Side-chain recognition between a minibinder and a YybH family protein

The target is a YybH family protein from Roseobacteraceae.

Target sequence: MTQRKIAEHPHQIAERVAEFVKDGDMEGVLSMFHPDCRVAMDPDGAPMEGHDGVRQIFQDFVANRLILKPSVSGEMINGDTALLQGEWTIEDHDGNIVGGGVSTEVTKRMDHGGWTYFIDCPLRVPKPVCS

Starting minibinder: MPLTEDEELEAYFRRLARKFAEGFVEFLGGGFDPRKVAPEQFLIIVRPLFTPEQQEFLERNADRLIRIFEEELRRAIRAAR

This is the structural model for those sequences.
Amino acid sequence: MTQRKIAEHPHQIAERVAEFVKDGDMEGVLSMFHPDCRVAMDPDGAPMEGHDGVRQIFQDFVANRLILKPSVSGEMINGDTALLQGEWTIEDHDGNIVGGGVSTEVTKRMDHGGWTYFIDCPLRVPKPVCS
Amino acid sequence: MPLTEDEELEAYFRRLARKFAEGFVEFLGGGFDPRKVAPEQFLIIVRPLFTPEQQEFLERNADRLIRIFEEELRRAIRAAR
Repeated sequence: MTQRKIAEHPHQIAERVAEFVKDGDMEGVLSMFHPDCRVAMDPDGAPMEGHDGVRQIFQDFVANRLILKPSVSGEMINGDTALLQGEWTIEDHDGNIVGGGVSTEVTKRMDHGGWTYFIDCPLRVPKPVCS
Repeated sequence: MPLTEDEELEAYFRRLARKFAEGFVEFLGGGFDPRKVAPEQFLIIVRPLFTPEQQEFLERNADRLIRIFEEELRRAIRAAR
């Protein structure tokens, strides 16, 4: 019955996620992530994977309807793939800052035309390469 | 003597706390007021990185772990100034 907004542009994914979290809508949050996505919550550890991983990450955020404040500062689109860079904070309803950081994401356009996160690095790039 | 499981989990938590504190300071700069951060809420962010059994450790030790995050946040602020 309810139709959820898609992200028609890669830079809209973050604001859609924030809206879905505020609305308590986990399925909306999941729709902003590719089913095969990887999320590097611990940049030195294994990524969390797929919608199971995303549900685990966002479970408490959605349950508490936390206020995500994303800001996309860079976007580079190549066909059905885009690289994003941005910043984020999470606040509770008392205005306390729960978290924040600088992020990098790779996004993909799905067959239905909506963009989703394919790789999400909330704390920049995971696992530095030896150089 | 090898670390106990609780000592291993605390070491893991401190590594996560350091990474997140450094990321937070990178975004906000070293001059922000750390009193505006809710350290008790940091556990919400890292909880998904622990198994359900390990999450019992977080609950039992919440007050101490919150203080560890506060320490790492202050360390990151000092390093950025």

Every structure and binding outcome described here comes from computation, and nothing has been measured.

The first step puts Q41M and I45S into the binder, and predicted affinity decreases. Both positions lie in helix 2. Methionine keeps the glutamine's contact with target V98, but serine only grazes target F61 and V98, against which isoleucine rests. The loss of this nonpolar packing is the likelier cause, although the mutations are not separated. The starting design remains the parent, the design to which new mutations are made and compared.

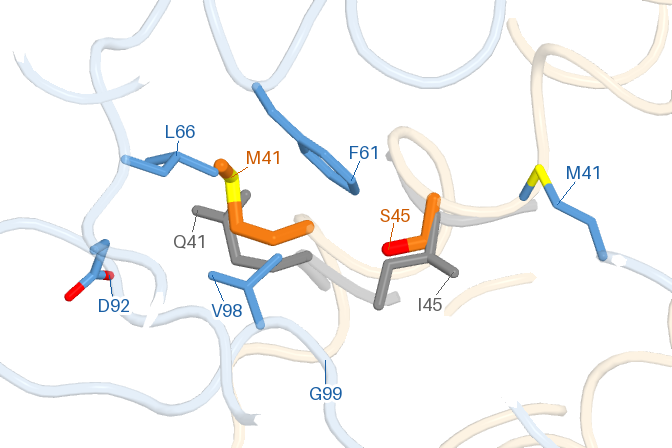
I45S and Q41M near target M41, F61 and V98, with old side chains in gray, new ones in orange and target residues in blue. Only one of the repeated predictions is pictured each time, with dashes for its possible hydrogen bonds; some don't hold up in repeat predictions, and the text doesn't count them.

With R15D and F20Y in helix 1, the binder is predicted to bind more tightly. Tyrosine preserves the ring's contact with target L123 and adds a hydrogen bond to the backbone of target M41. Aspartate gives up the arginine's salt bridges to target D42 and D44 and sits near the negative charge of D44, while binder Y12 and K19 pick up polar contacts with D42. The tyrosine looks the more helpful change, but this step cannot apportion credit. Both mutations enter the parent.

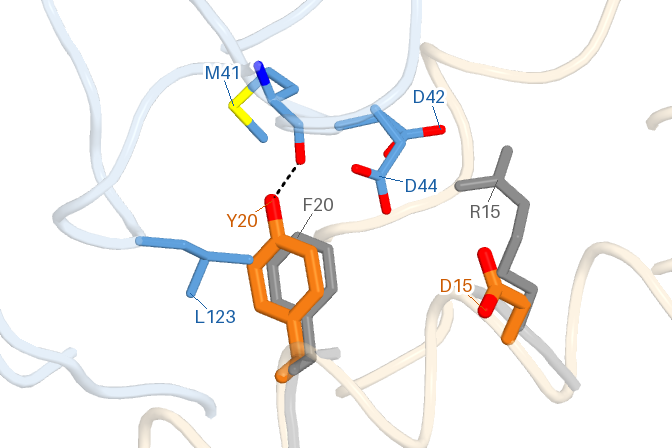
F20Y and R15D beside target M41, D42, D44 and L123.

Y20E and E26M, also in helix 1, rank far lower. No reliable complex is predicted, so only the old contacts offer clues. Glutamate replaces the ring lying against target L123 with a charge, and methionine cannot form the salt bridge to target R124. Either loss could contribute, and the parent is kept.

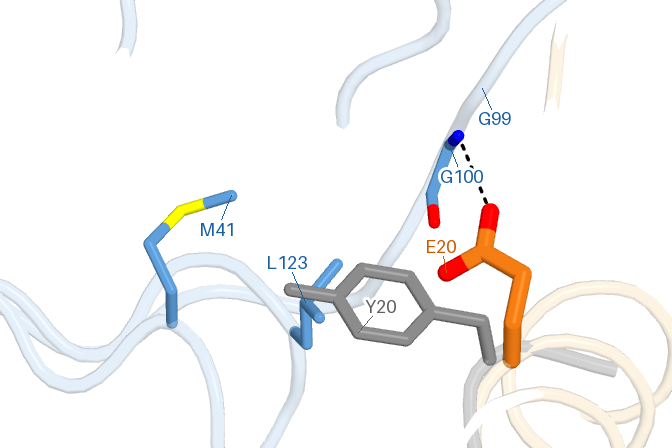
Y20E with target M41, G99, G100 and L123.

Predicted affinity holds about level with L28N in helix 1 and I44L in helix 2. Binder L28 only brushes target I97, so little is lost when asparagine makes no lasting contact. Leucine at 44 still meets target D60 but no longer F61, apparently at little cost. Neither mutation is adopted.

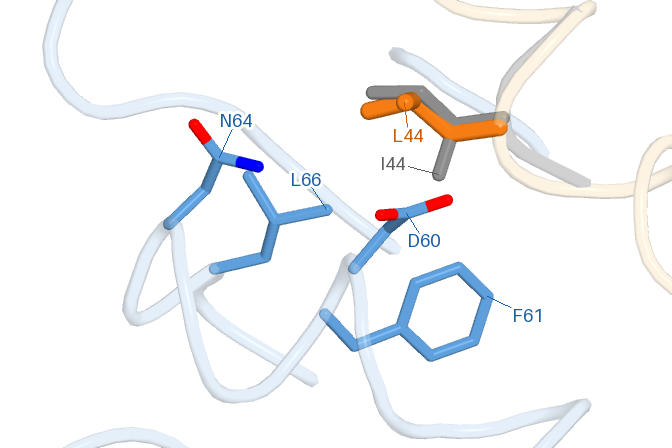
I44L near target D60, F61, N64 and L66.

The helix 1 pair L16A and K19E is computed to be strongly unfavorable, leaving no dependable binding geometry. In the parent, L16 rests against target D42, and K19 touches target P43 while forming salt bridges with D42 and D44. Shortening the leucine and facing this acidic loop with glutamate probably trades packing and attraction for repulsion, though the share of each is unknown. The pair is discarded.

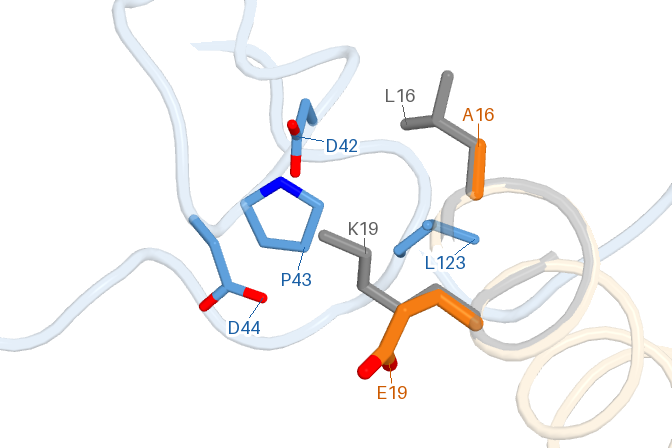
K19E and L16A, laid onto the parent's pose, with target D42, P43, D44 and L123.

After L49D in helix 2, the modelled interface deteriorates sharply, and the binder can no longer be placed with confidence. The leucine lies against target M41 and D42. A carboxylate there would have to shed water next to a methionine and approach another acid, a plausible reason why this single mutation costs so much. The parent retains L49.

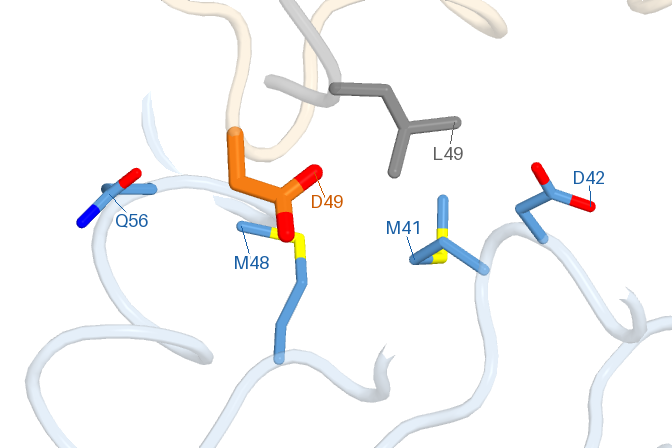
L49D, superimposed on the parent's pose, near target M41, D42 and M48.

E26V in helix 1 and I44M in helix 2 leave the ranking essentially unchanged. Valine loses the salt bridge to target R124 and barely reaches that residue. Methionine keeps target D60 and F61 and extends to L66. Either the changes offset each other or the exposed ion pair is worth little, which would point to Y20E as the main source of the earlier collapse. The parent stands.

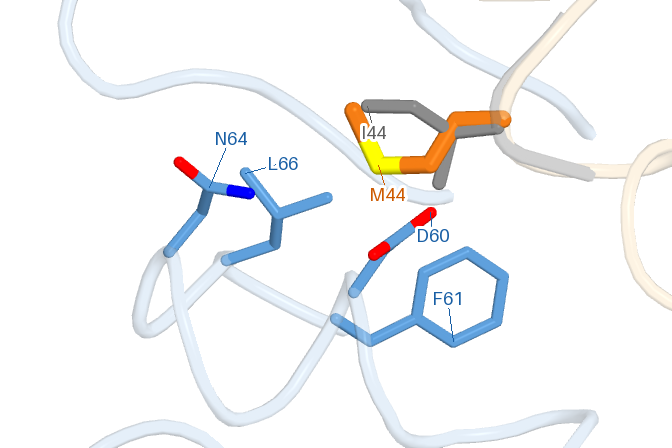
I44M among target D60, F61, N64 and L66.

I45Y, in helix 2, is predicted to bind much more weakly. The tyrosine reaches target M41, W88 and I90 as well as F61, but loses V98. Binder I44 also parts from target F61, and binder E26 loses its packing against target R124. The ring may be too bulky to fit without shifting its neighbors, so touching more residues need not mean fitting better. Isoleucine stays.

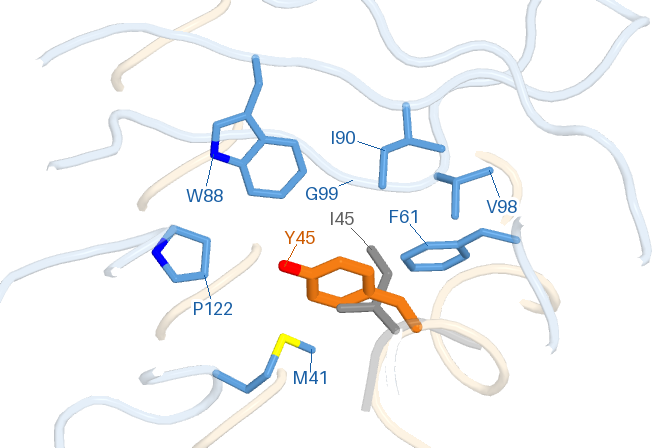
I45Y with target M41, F61, W88, I90 and V98.

Predicted affinity increases with F24L in helix 1. Phenylalanine lies over target I97, G99 and G100. Leucine retains I97 and G100, and its backbone now hydrogen-bonds to that of G100. Because glycines leave a strand's main chain accessible, the smaller side chain may allow the helix a closer approach. F24L is carried forward.

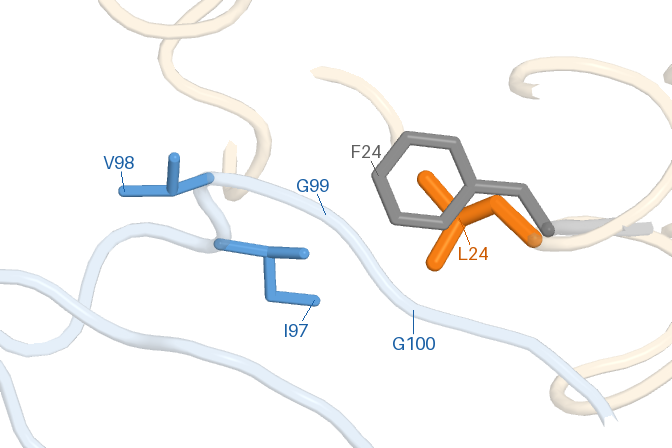
F24L over target I97, V98, G99 and G100.

The neighboring mutation G23A makes no appreciable difference to predicted affinity. Either binder residue only skims target G100, G101 and L123. The backbone hydrogen bond from binder L24 disappears, which cautions against crediting that bond alone for the preceding gain. The parent keeps its glycine.

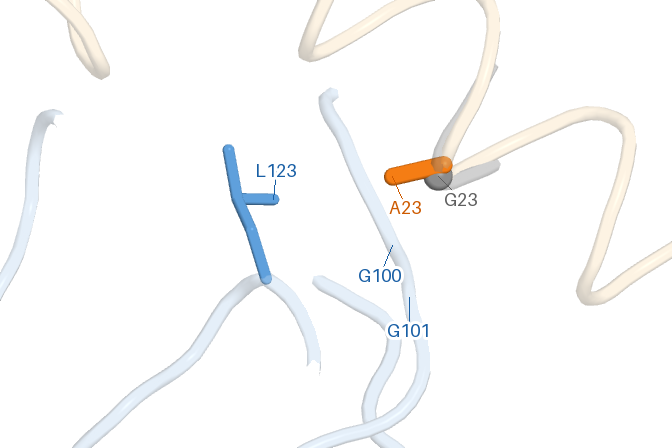
G23A opposite target G100, G101 and L123.

L49I, in helix 2, ranks alongside the parent. Here leucine contacts target M41, D42 and M48, whereas isoleucine keeps only M41, and binder Y12 settles against D42. Taken with the aspartate result, this suggests that nonpolar character matters more at 49 than exact branching. The mutation is not retained.

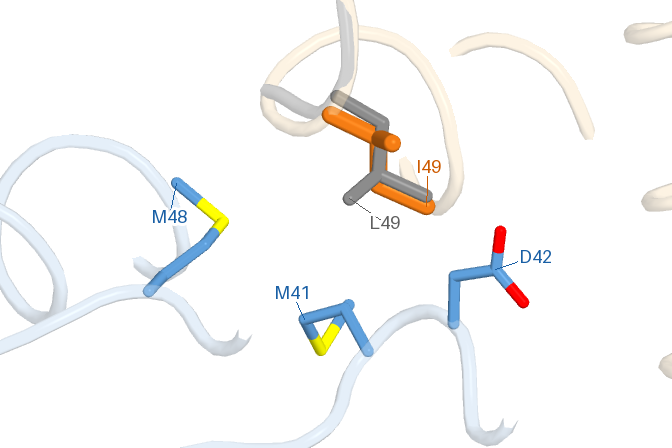
L49I beside target M41, D42 and M48.

F27A in helix 1 is computed to be favorable. The phenylalanine spreads across target E87, W88, T89 and G101, while alanine touches only G101. Meanwhile binder L28 gains contact with target T89, and binder A38 with target N96. Removing the ring may let these other residues seat better, although the contacts alone do not establish why. This variant becomes the parent.

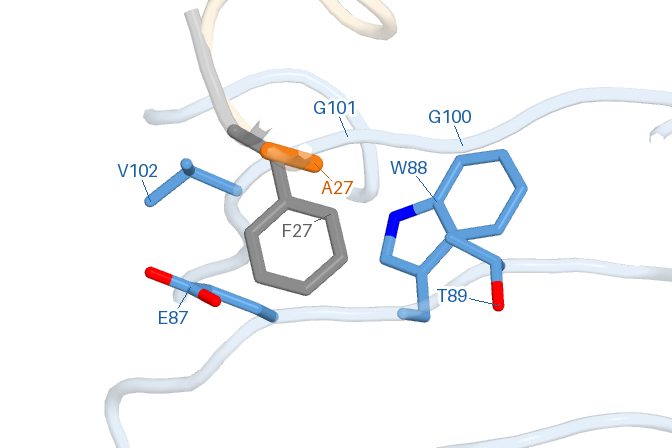
F27A with target E87, W88, T89 and G101.

The modelled interface improves with Q41K in helix 2 and F69Y in helix 3. In this parent, glutamine hydrogen-bonds to target D92 and touches V98. Lysine keeps V98, lies along D92 and forms a salt bridge with it, while binder I44 loses target D60. Neither residue at 69 makes sustained contact with the target. The new ion pair is the natural explanation, but an indirect effect of Y69 cannot be excluded. Both mutations are kept.

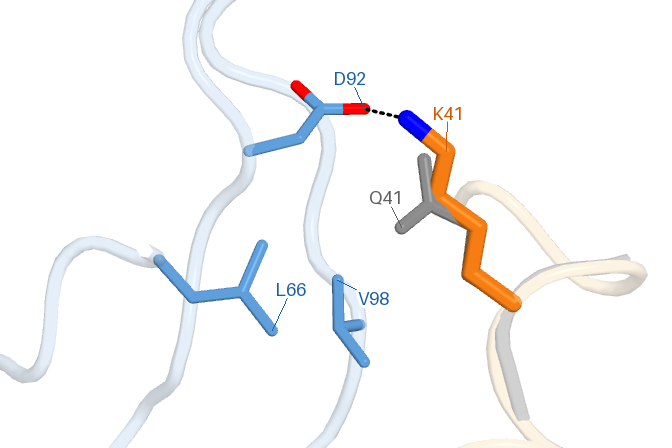
Q41K near target L66, D92 and V98.

Y12H in helix 1 and A38P in the following loop are computed to be roughly neutral. Histidine loses the tyrosine's hydrogen bond to target D42. Proline still touches target N96 but, having no amide hydrogen, lacks the alanine's backbone bond to I97. New contacts from binder V37 to target I97 and binder I44 to target V98 may compensate, though binder K41, P48 and L49 each give up some packing. The parent is unchanged.

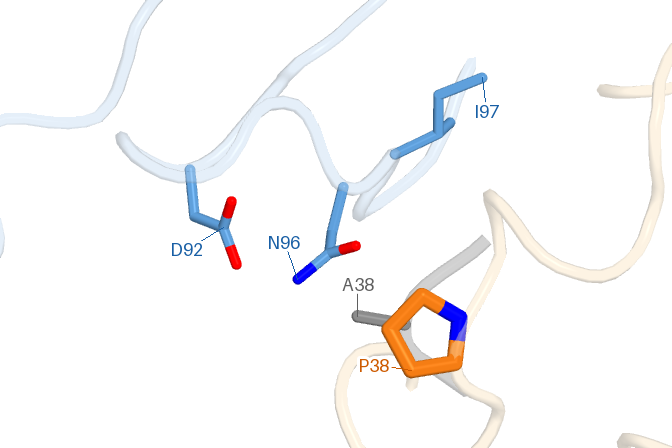
A38P next to target D92, N96 and I97.

With K36H in the same loop, the binder is predicted to bind about as tightly as before. Both residues hydrogen-bond to target I97 through the main chain, an interaction that should depend little on the side chain. Lysine remains.

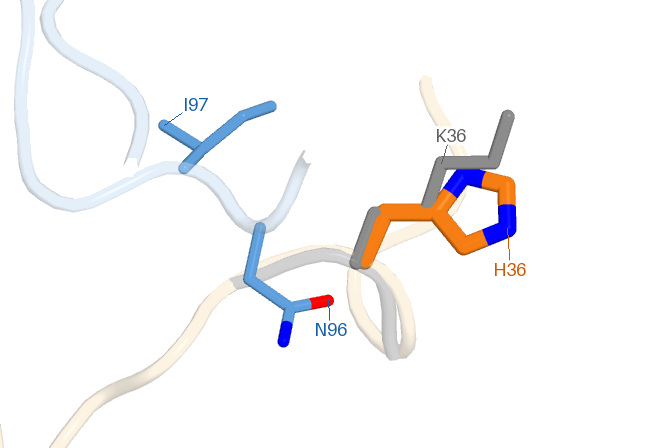
K36H alongside target N96 and I97.

A27E and L28F in helix 1 produce no clear shift in predicted affinity. Glutamate adds hydrogen bonds to target T89 and the G101 backbone, but approaches the acidic E87. Phenylalanine at 28 exchanges target T89 for I97, which binder F32 also reaches, and binder L24 loses its backbone bond. Gains and penalties may cancel, and the pair is set aside.

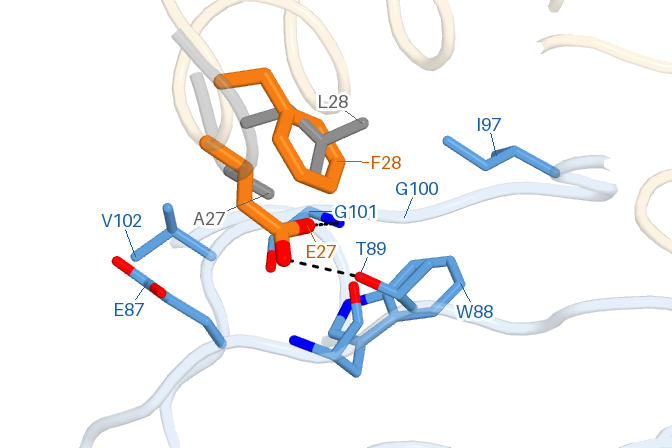
A27E and L28F with target E87, T89, I97 and G101.

The reversion D15R in helix 1 ranks about the same as the parent. Arginine replaces an apparent repulsion with salt bridges to target D42 and D44, but binder K19 loses its own bridge to D42, as though the two compete. This indifference suggests that F20Y supplied the earlier gain, albeit in a different background. D15 stays.

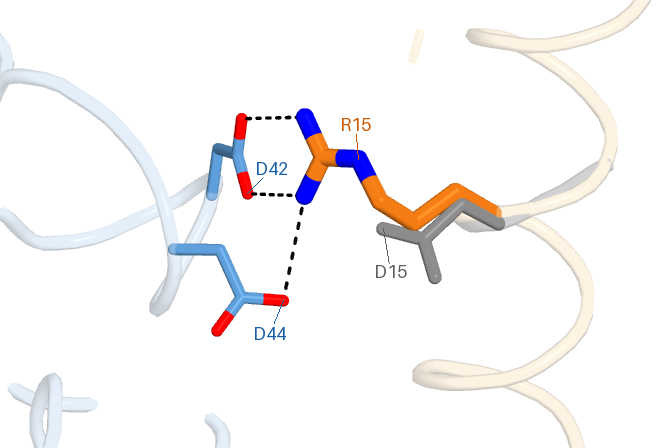
D15R facing target D42 and D44.

Under E26F and A27Y in helix 1, the modelled interface neither improves nor deteriorates appreciably. Phenylalanine keeps contact with target V102 and R124 without the salt bridge. Tyrosine covers target E87, W88, T89, G101 and V102, while binder Y20, L28 and A38 lose contacts. A ring at 27 is thus tolerated in this combination, so small size is no strict requirement. Neither mutation is taken up.

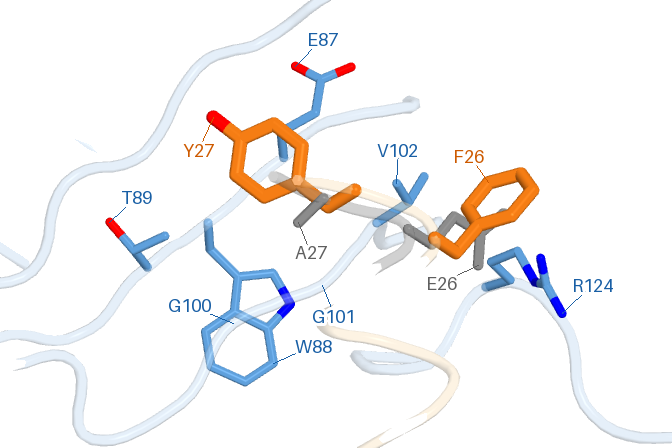
A27Y and E26F with target E87, W88, T89, G101, V102 and R124.

I45L in helix 2 leaves predicted affinity close to the parent's. Leucine keeps target F61 and trades V98 for W88. Alongside the serine and tyrosine results, this suggests a site suited to a medium aliphatic side chain. The parent keeps I45.

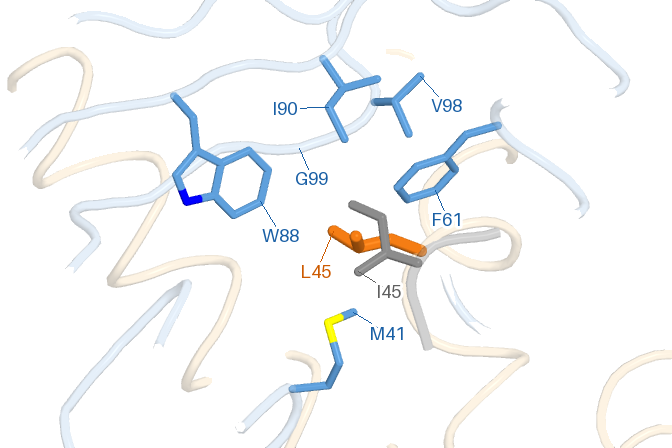
I45L among target M41, F61, W88 and V98.

The best design overall carries R15D, F20Y, F24L, F27A, Q41K and F69Y. It ranks far higher than the starting binder, and its interface is predicted with confidence.

Final minibinder: MPLTEDEELEAYFRDLARKYAEGLVEALGGGFDPRKVAPEKFLIIVRPLFTPEQQEFLERNADRLIRIYEEELRRAIRAAR

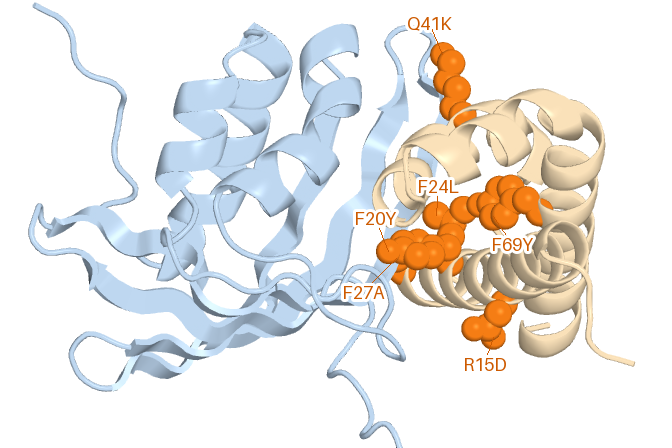
The whole final complex, with the target in pale blue, the binder in pale orange and side chains that differ from the start as orange spheres.

Against this target, the predictions favor medium aliphatic side chains at binder position 45, beside target F61, and at 49, beside target M41. They favor tyrosine at 20, meeting target L123 and the M41 backbone, and leucine at 24 and alanine at 27 over phenylalanines along the target's glycine-rich strand. Lysine at 41 suits target D92, and L16 and K19 are best retained against the acidic D42–D44 loop, although these preferences come from paired mutations. The binder loop meets target I97 through its backbone, and positions 15, 26, 28, 36 and 44 accept varied side chains. The changes to avoid are an acid at 49, a bulky ring at 45 and, with less certain individual blame, serine at 45 or acids at 19 and 20.